A tryptophan on one of the target's helices is the most distinctive residue of this site, which also includes several aspartates and a nonpolar patch of phenylalanine, leucine and valine. The target is lipoprotein NlpI from Marine Group I, possibly just one domain of it, and the binder is an 87-residue helical minibinder. All structures and binding effects here are computed, and would need confirming by experiment.

Target sequence: MSIDKGKSEGGEHDYSNDDELWALVDGFDDLPEDTSFEMAINYYDNALKIKPDHPVLLYRKGGFLCDADNYEEAIKIMDKILEIDSRYVDALFLKSKILSVIGKTEESKECKDRAEKMKEVLFCNQ

Starting binder: ESYMDKRAEKLLKAIAEGESSESIARKLLKQFRGGESFELLKFLNEYFVKKGIMTEENVRTIVSAVLEGGDDIVEIVKKVIEEMLAR

Co-folded model of the target and the binder:
């Protein structure tokens, strides 16, 4: 049996055709306009029960954690995303911003440089 | 009909009905809240560049603004849509 296991090295995943994902994402818009950051985080925790460790859902949760000034937890989520897909350009940019906000300038720059390289790959592969 | 088709239909309908460039920009940004920049790039290419509505430069500007996450995202996207509509 020959099973190719080499594709997990941070290859870019195209989720455009994952209708179940997008149904969960669009379902967020059914929440009231005054939904708190905590209620938004809870929404995405429930979505993650349906699609465990999905990078898009993790990123959305991490974004609301960042909006709630919970930078430590937001970084942990960005790191979890990058463990799953090391070339996840959105997570690299957000992590860099968070690192800068909390004063970790050297780590922020390293993360930003990696993010910029992935951004150029994103545009070149079109 | 895919979810991306439905997203495109909403934006194209908003354009056809004469909604403001700001309203259209905000609809696009609500559909793509970040974390989906590859999907956003493919979406704009498929539904706007292929139809001659946007240029590749327009798409790069929008996707870069979303990735960088500055306070001026809405204004940047609004300006691209203004240019798009002026044609």
């Amino acid at each position: 049996m020959s099973i190719d296991k080499g594709k997990s090295e941070g290859g870019e995943h195209d989720y455009s055709n994952d209708d179940e994902l997008w149904a969960l994402v669009d379902g967020f818009d059914d929440l009231p306009e005054d939904t708190s950051f905590e209620m938004a985080i809870n929404y995405y925790d429930n979505a993650l029960k349906i699609k465990p460790d999905h990078p898009v859902l993790l990123y959305r949760k991490g974004g609301f954690l960042c909006d709630a000034d919970n930078y430590e937890e937001a970084i942990k989520i960005m790191d979890k995303i990058l463990e799953i897909d090391s070339r996840y350009v959105d997570a690299l940019f957000l992590k860099s911003k968070i690192l800068s906000v909390i004063g970790k300038t050297e780590e922020s720059k390293e993360c930003k440089d990696r993010a910029e390289k992935m951004k150029e790959v994103l545009f070149c592969n079109q | 009909e895919s979810y991306m088709d439905k997203r495109a239909e909403k934006l194209l309908k908003a354009i056809a009905e004469g909604e403001s460039s700001e309203s259209i920009a905000r609809k696009l940004l609500k559909q793509f809240r970040g974390g989906e920049s590859f999907e956003l790039l493919k979406f704009l290419n498929e539904y706007f560049v292929k139809k001659g509505i946007m240029t590749e430069e327009n798409v790069r500007t929008i996707v870069s603004a979303v990735l960088e996450g500055g306070d001026d995202i809405v204004e940047i996207v609004k300006k691209v849509i203004e240019e798009m509509l002026a044609r």

The binder's first helix lies against target W22, a loop runs past target Y88 and D90, and its third and fourth helices meet target L122, F123 and F93. Each step makes substitutions in the running best, initially the starting binder, and is compared with it. Substitutions always name binder residues.

The first step is F38W with K42H. F38 rests on target E12, H13, D14 and L122, while K42 forms a salt bridge with D14. The predicted binding outlook is neutral, and the running best stays. W38 reaches target V121 and N125 and hydrogen-bonds to the R87 backbone, while H42 trades the salt bridge for contact with target S16. Gains and losses may simply cancel.

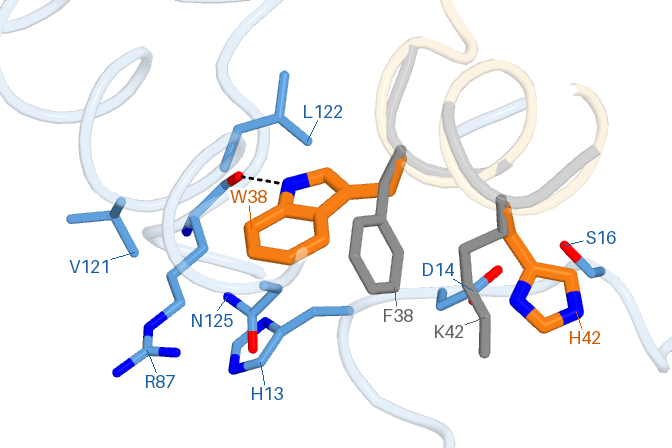
F38W and K42H near target D14, S16, R87 and L122, with old side chains gray, new ones orange and target residues blue. Only one of the repeated predictions is pictured each time, with dashes for its possible hydrogen bonds; some don't hold up in repeat predictions, and the text doesn't count them.

Next come G34M and G69E. G34 only grazes target Y59, R60 and D90, and the G69 backbone hydrogen-bonds to target K97. With these substitutions, predicted affinity slips, so neither is kept. M34 settles against target Y59 and R60, and E69 adds a salt bridge to K97, but binder G35 loses its bond to target D90 and binder R7 leaves W22. The new contacts may come at the cost of the surrounding fit.

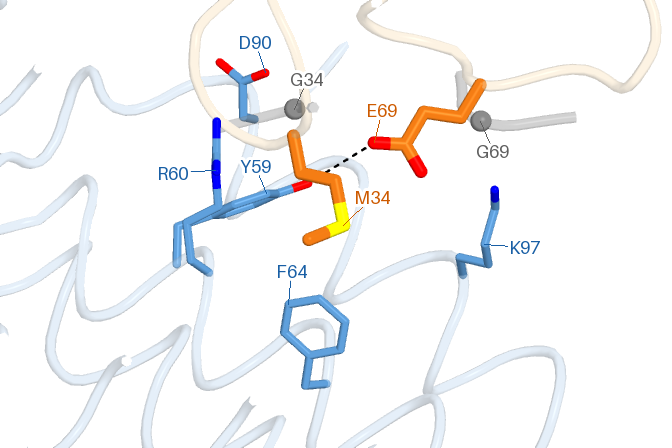
G34M and G69E with target Y59, R60, D90 and K97.

Q31E and G34P alter a glutamine with no steady target contact and that same lightly touching glycine. This variant is predicted to bind about as well as the running best, which stays in place. P34 remains at the fringe, and E31 sits near the like charge of target D26. Position 34 apparently does not require glycine's flexibility.

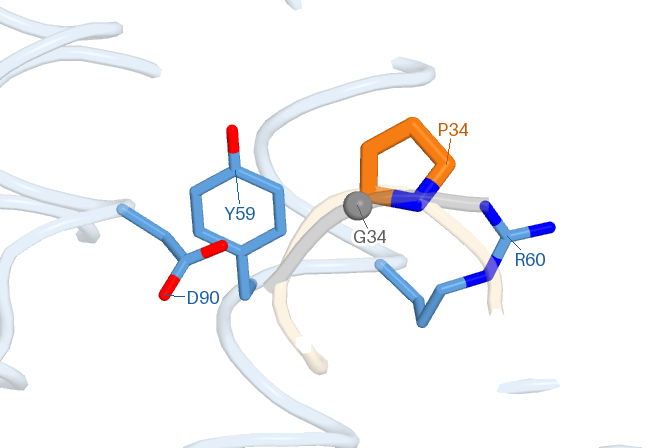
G34P beside target Y59, R60 and D90.

E36A is then paired with F38L. E36 lies against target W22 and V56 and forms a salt bridge with target R60, while F38 spans E12 to D14 and L122. The computed outlook is positive, and the pair joins the running best. A36 keeps W22 and gains a backbone hydrogen bond to target D90, and L38 keeps D14 and L122. Smaller side chains may let the loop seat better, though the credit cannot be divided between them.

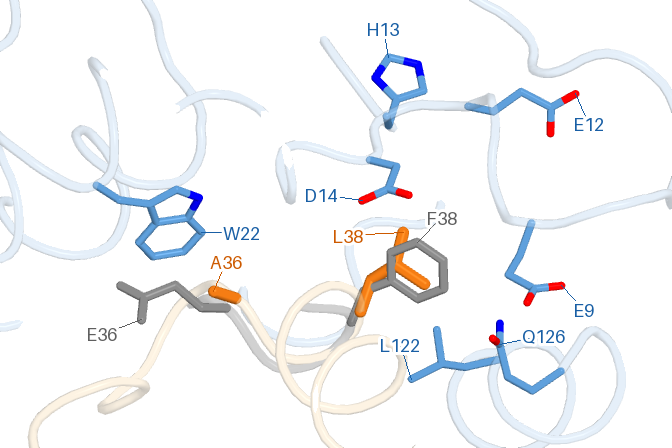
E36A and F38L with target H13, D14, W22 and L122.

The following step combines S2H and E39K. S2 just brushes target D19. E39 lies along target Y15, S16 and W22 and hydrogen-bonds to the Y15 backbone, close to the like charge of D14. Modelled affinity falls here, and both are dropped. H2 finds no steady partner, K39 loses Y15, and the first helix gives up contacts with target D19, A23 and W22. A lysine side chain cannot accept a backbone NH bond as glutamate can, which may outweigh relieving the repulsion.

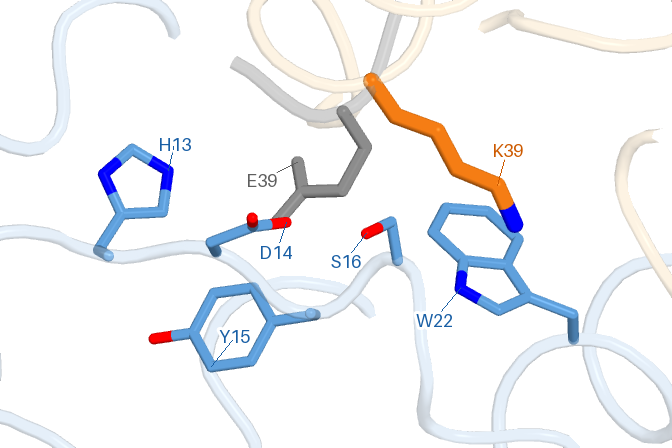
E39K near target D14, Y15, S16 and W22.

R7I, L38M and L41K arrive together. R7 touches target W22 and pairs with D26, L38 meets D14 and L122, and L41 covers L122, F123 and Q126. The variant is a worse predicted binder than the running best and is set aside. I7 has no lasting target contact, M38 shifts from D14 toward F123, and K41 bonds to the F123 backbone but leaves L122. Binder G35 and A36 also lose their bonds to target D90. Poorer coverage of W22 and a charge beside the nonpolar patch are both plausible causes.

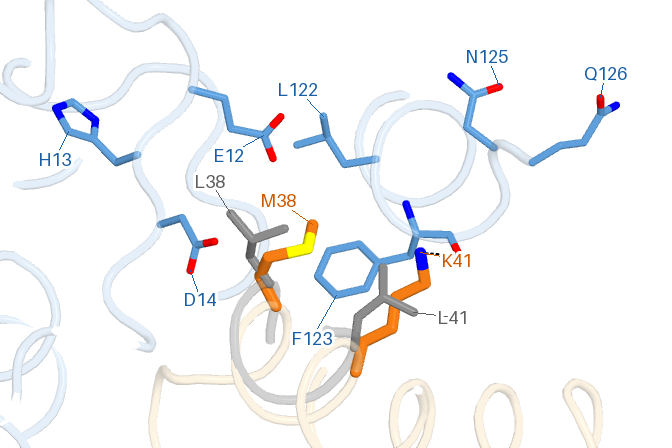
L38M and L41K with target D14, L122, F123 and Q126.

Now take Y3H, K42H and R60L. Y3 lies across target D19, W22, A23 and D26, K42 pairs with D14, and binder R60 pairs with target E120 while touching F123. The expected outlook is negative, leaving the running best unchanged. H3 and H42 hydrogen-bond to target D26 and D14 respectively, and L60 keeps F123. Both salt bridges are gone, however, as are the bonds from binder G35 and A36 to target D90. K42H appeared in a neutral variant earlier, so suspicion leans toward the other substitutions.

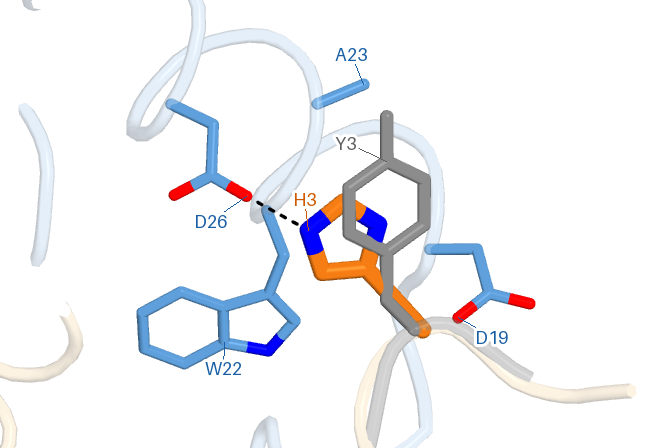
Y3H against target D19, W22, A23 and D26.

Y3K with R7Y rearranges the first helix, where Y3 spans target D19 to D26 and R7 supplies the salt bridge to D26. Predicted affinity climbs, and this becomes the running best. K3 takes over the salt bridge and retains the backbone bond to D19, while Y7 lies against W22 and hydrogen-bonds to D26. Binder F32 also reaches W22. The substitutions look complementary, preserving a positive charge for the aspartate while placing an aromatic ring beside the tryptophan.

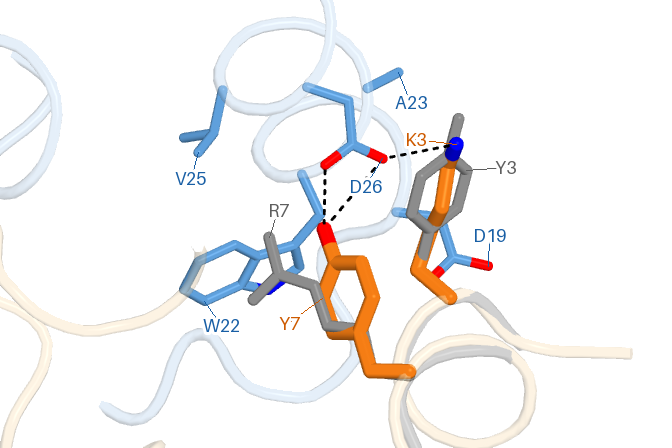
Y3K and R7Y with target D19, W22, A23 and D26.

The next combination is Q31I, R33G and E68A. By now Q31 has a backbone bond to target R60, which R33 scarcely reaches. E68 touches target F93 and pairs with K119, but sits near the like-charged E116. The model makes this a better binder than the running best, so all three carry forward. I31 keeps the backbone bond and adds contact with target W22, whose backbone now bonds to binder Y7. G33 and A68 make little contact. More nonpolar cover on W22 is a likely contributor, and removing charges near target R60 and E116 may also help.

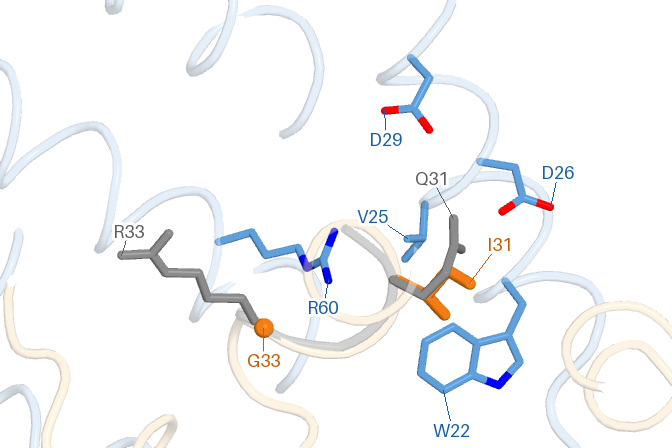
Q31I and R33G near target W22, D29 and R60.

I31V and F32Q change two residues that both rest on target W22, with I31 also bonded to target R60. The predicted outlook is strongly negative, and the pair is discarded. V31 hardly reaches W22, and although Q32 still touches it, binder K3 and Y7 no longer do. Shortening one side chain and making its neighbor polar seems to loosen the whole cluster around the tryptophan.

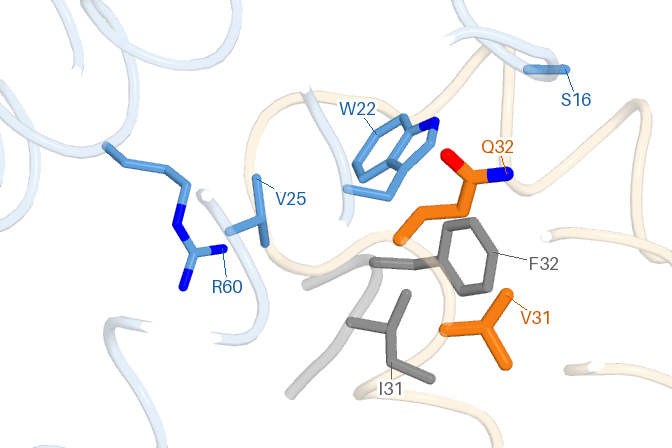
I31V and F32Q with target S16, W22, V25 and R60.

In the step with S37W and L67R, the outgoing serine hydrogen-bonds to target D90 through both backbone and side chain. The outgoing leucine sits among target V89, D90, F93 and K119. Computed affinity drops steeply, and the running best stands. The model cannot place this variant reliably, so its contacts are unknown. A bulky ring replacing a small hydrogen-bond donor, or a charge in a largely nonpolar pocket, could each be responsible.

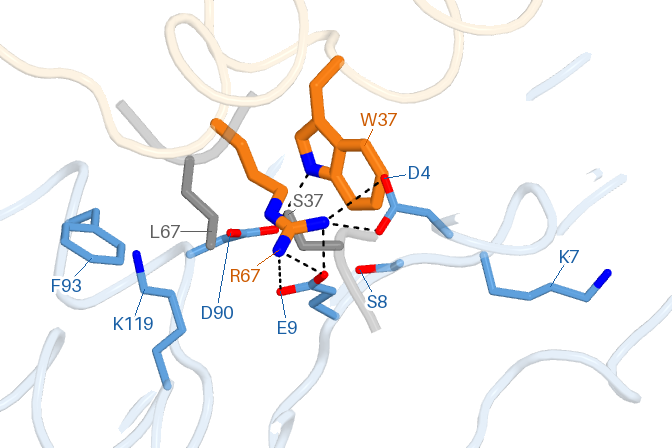
S37W and L67R with target D90, F93 and K119.

Y7S, E39Y and V63N follow. Y7 engages target W22 and D26, E39 bonds to the Y15 backbone, and V63 touches F123. This variant is expected to bind far worse than the running best and is not kept. No dependable binding arrangement emerges. The substitutions remove a ring, a carboxylate and a nonpolar contact at once, so the cause cannot be assigned.

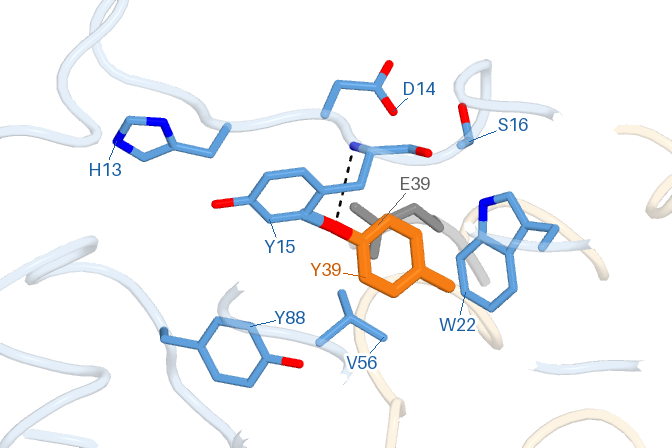
E39Y near target D14, Y15, S16 and W22.

L38Y is tried with L67R, replacing the leucine on target D14 and L122 and the one beside V89 and F93. The modelled outlook is sharply negative, so both leucines stay. Y38 touches H13 and D14 but leaves L122, as does binder L41. R67 contacts V89, F93 and F123 but loses D90 and K119. Position 38 has held aromatics before, so arginine near the positive K119 is the likelier culprit, although it is never tested alone.

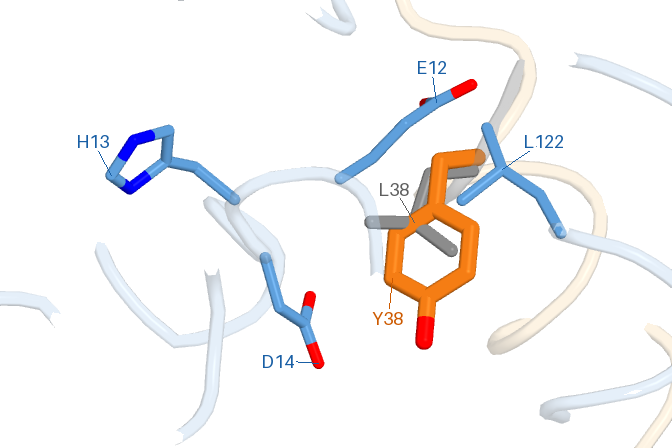
L38Y with target E12, H13, D14 and L122.

Then come G35N and L67D. The G35 backbone bonds to target Y88, and L67 occupies its pocket by V89 and F93. With this pair, predicted affinity plunges, and neither is adopted. The model settles on no trustworthy placement. Aspartate would put a charge against nonpolar residues and close to target D90, while asparagine may crowd the loop.

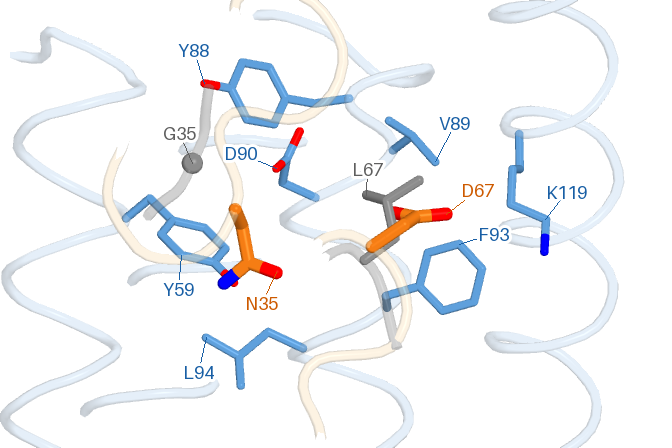
G35N and L67D laid onto the earlier design's pose, with target Y88, V89, D90 and F93.

L67I with G69S changes that pocket leucine and the glycine whose backbone bonds to target K97. The variant is predicted to be about as good a binder as the running best, which is retained. I67 keeps V89, F93 and K119, and S69 keeps the K97 bond, though binder A36 loses its bond to target D90. Set beside the arginine and aspartate variants, this suggests that position 67 needs nonpolar character more than leucine's exact shape.

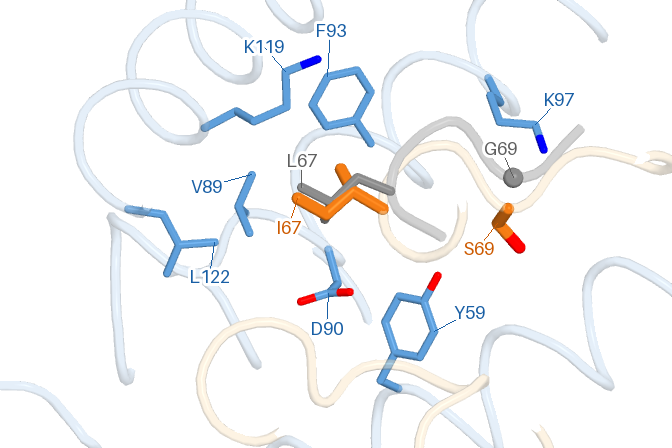
L67I and G69S with target V89, F93, K97 and K119.

M4E, K30D and A36G are made together. M4 rests on target S16 and W22, while the K30 and A36 backbones bond to target R60 and D90 respectively. The computed outlook is very negative, and the running best holds. E4 leaves W22, D30 only skims target R60, and G36 bonds to Y88 instead. Binder K3 also loses its salt bridge to D26. Added negative charge probably suits this acidic face poorly, especially when it replaces cover on the tryptophan.

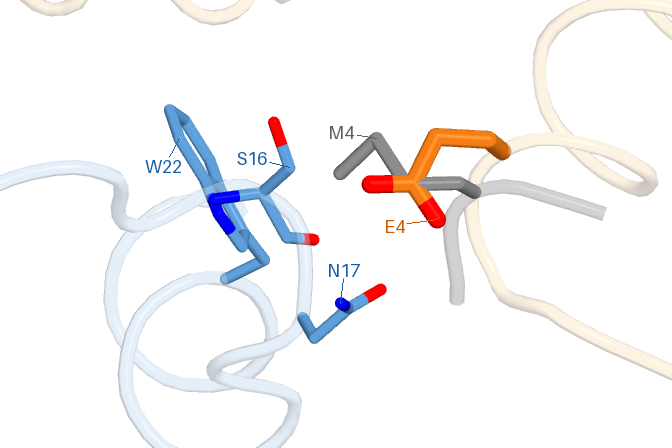
M4E near target S16, N17 and W22.

G35T and G70Y replace the glycine bonded to target Y88 and another that barely reaches K97. Expected affinity falls a long way, so both glycines remain. T35 keeps the Y88 bond and gains target Y59 and R60, while Y70 finds no steady partner. Meanwhile binder I31 leaves W22, and binder G34 and A36 lose their bonds to target R60 and D90. A side chain at position 35 may displace the loop, though Y70 could contribute.

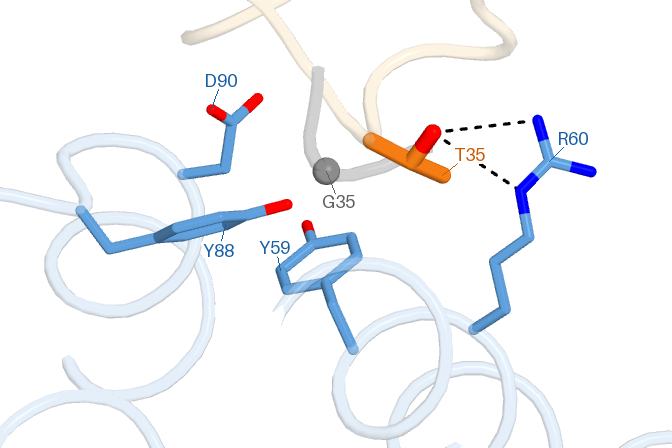
G35T with target Y59, R60, Y88 and D90.

The best design overall carries Y3K, R7Y, Q31I, R33G, E36A, F38L and E68A. It is predicted to bind far better than the start, with a confidently modelled interface.

Final binder: ESKMDKYAEKLLKAIAEGESSESIARKLLKIFGGGASLELLKFLNEYFVKKGIMTEENVRTIVSAVLAGGDDIVEIVKKVIEEMLAR

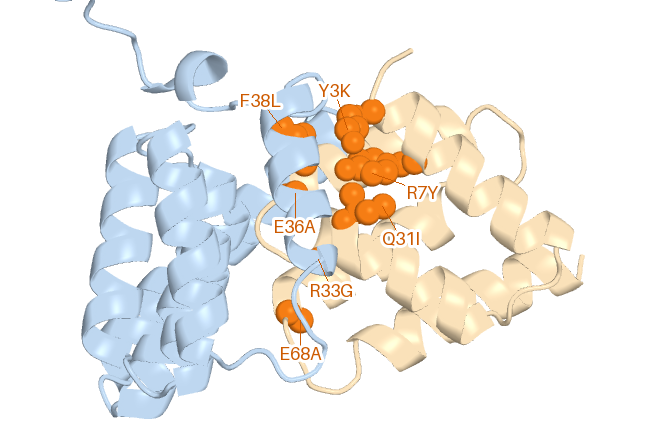
The whole final complex, with the target pale blue, the binder pale orange and side chains that differ from the start as orange spheres.

The predictions favor surrounding target W22 with nonpolar and aromatic side chains, here binder M4, Y7, I31 and F32, while K3 supplies a positive charge for target D26. The binder's loop works largely through backbone bonds to target R60, Y88 and D90, and small residues suit it: G35, A36 and S37, whose hydroxyl also bonds to D90. Binder E39 holds the target Y15 backbone, and the best design keeps salt bridges from binder K42 to target D14 and binder R60 to target E120.

On the nonpolar patch, the models favor aliphatic residues: binder L38, L41 and V63 against target L122 and F123, and leucine or isoleucine at 67 against V89 and F93. They argue against charge at 41 or 67, bulk at 35 or 37, and stripping cover from W22, even when a substitution brings new contacts of its own. Since every substitution comes with others, these preferences remain inferences from combinations.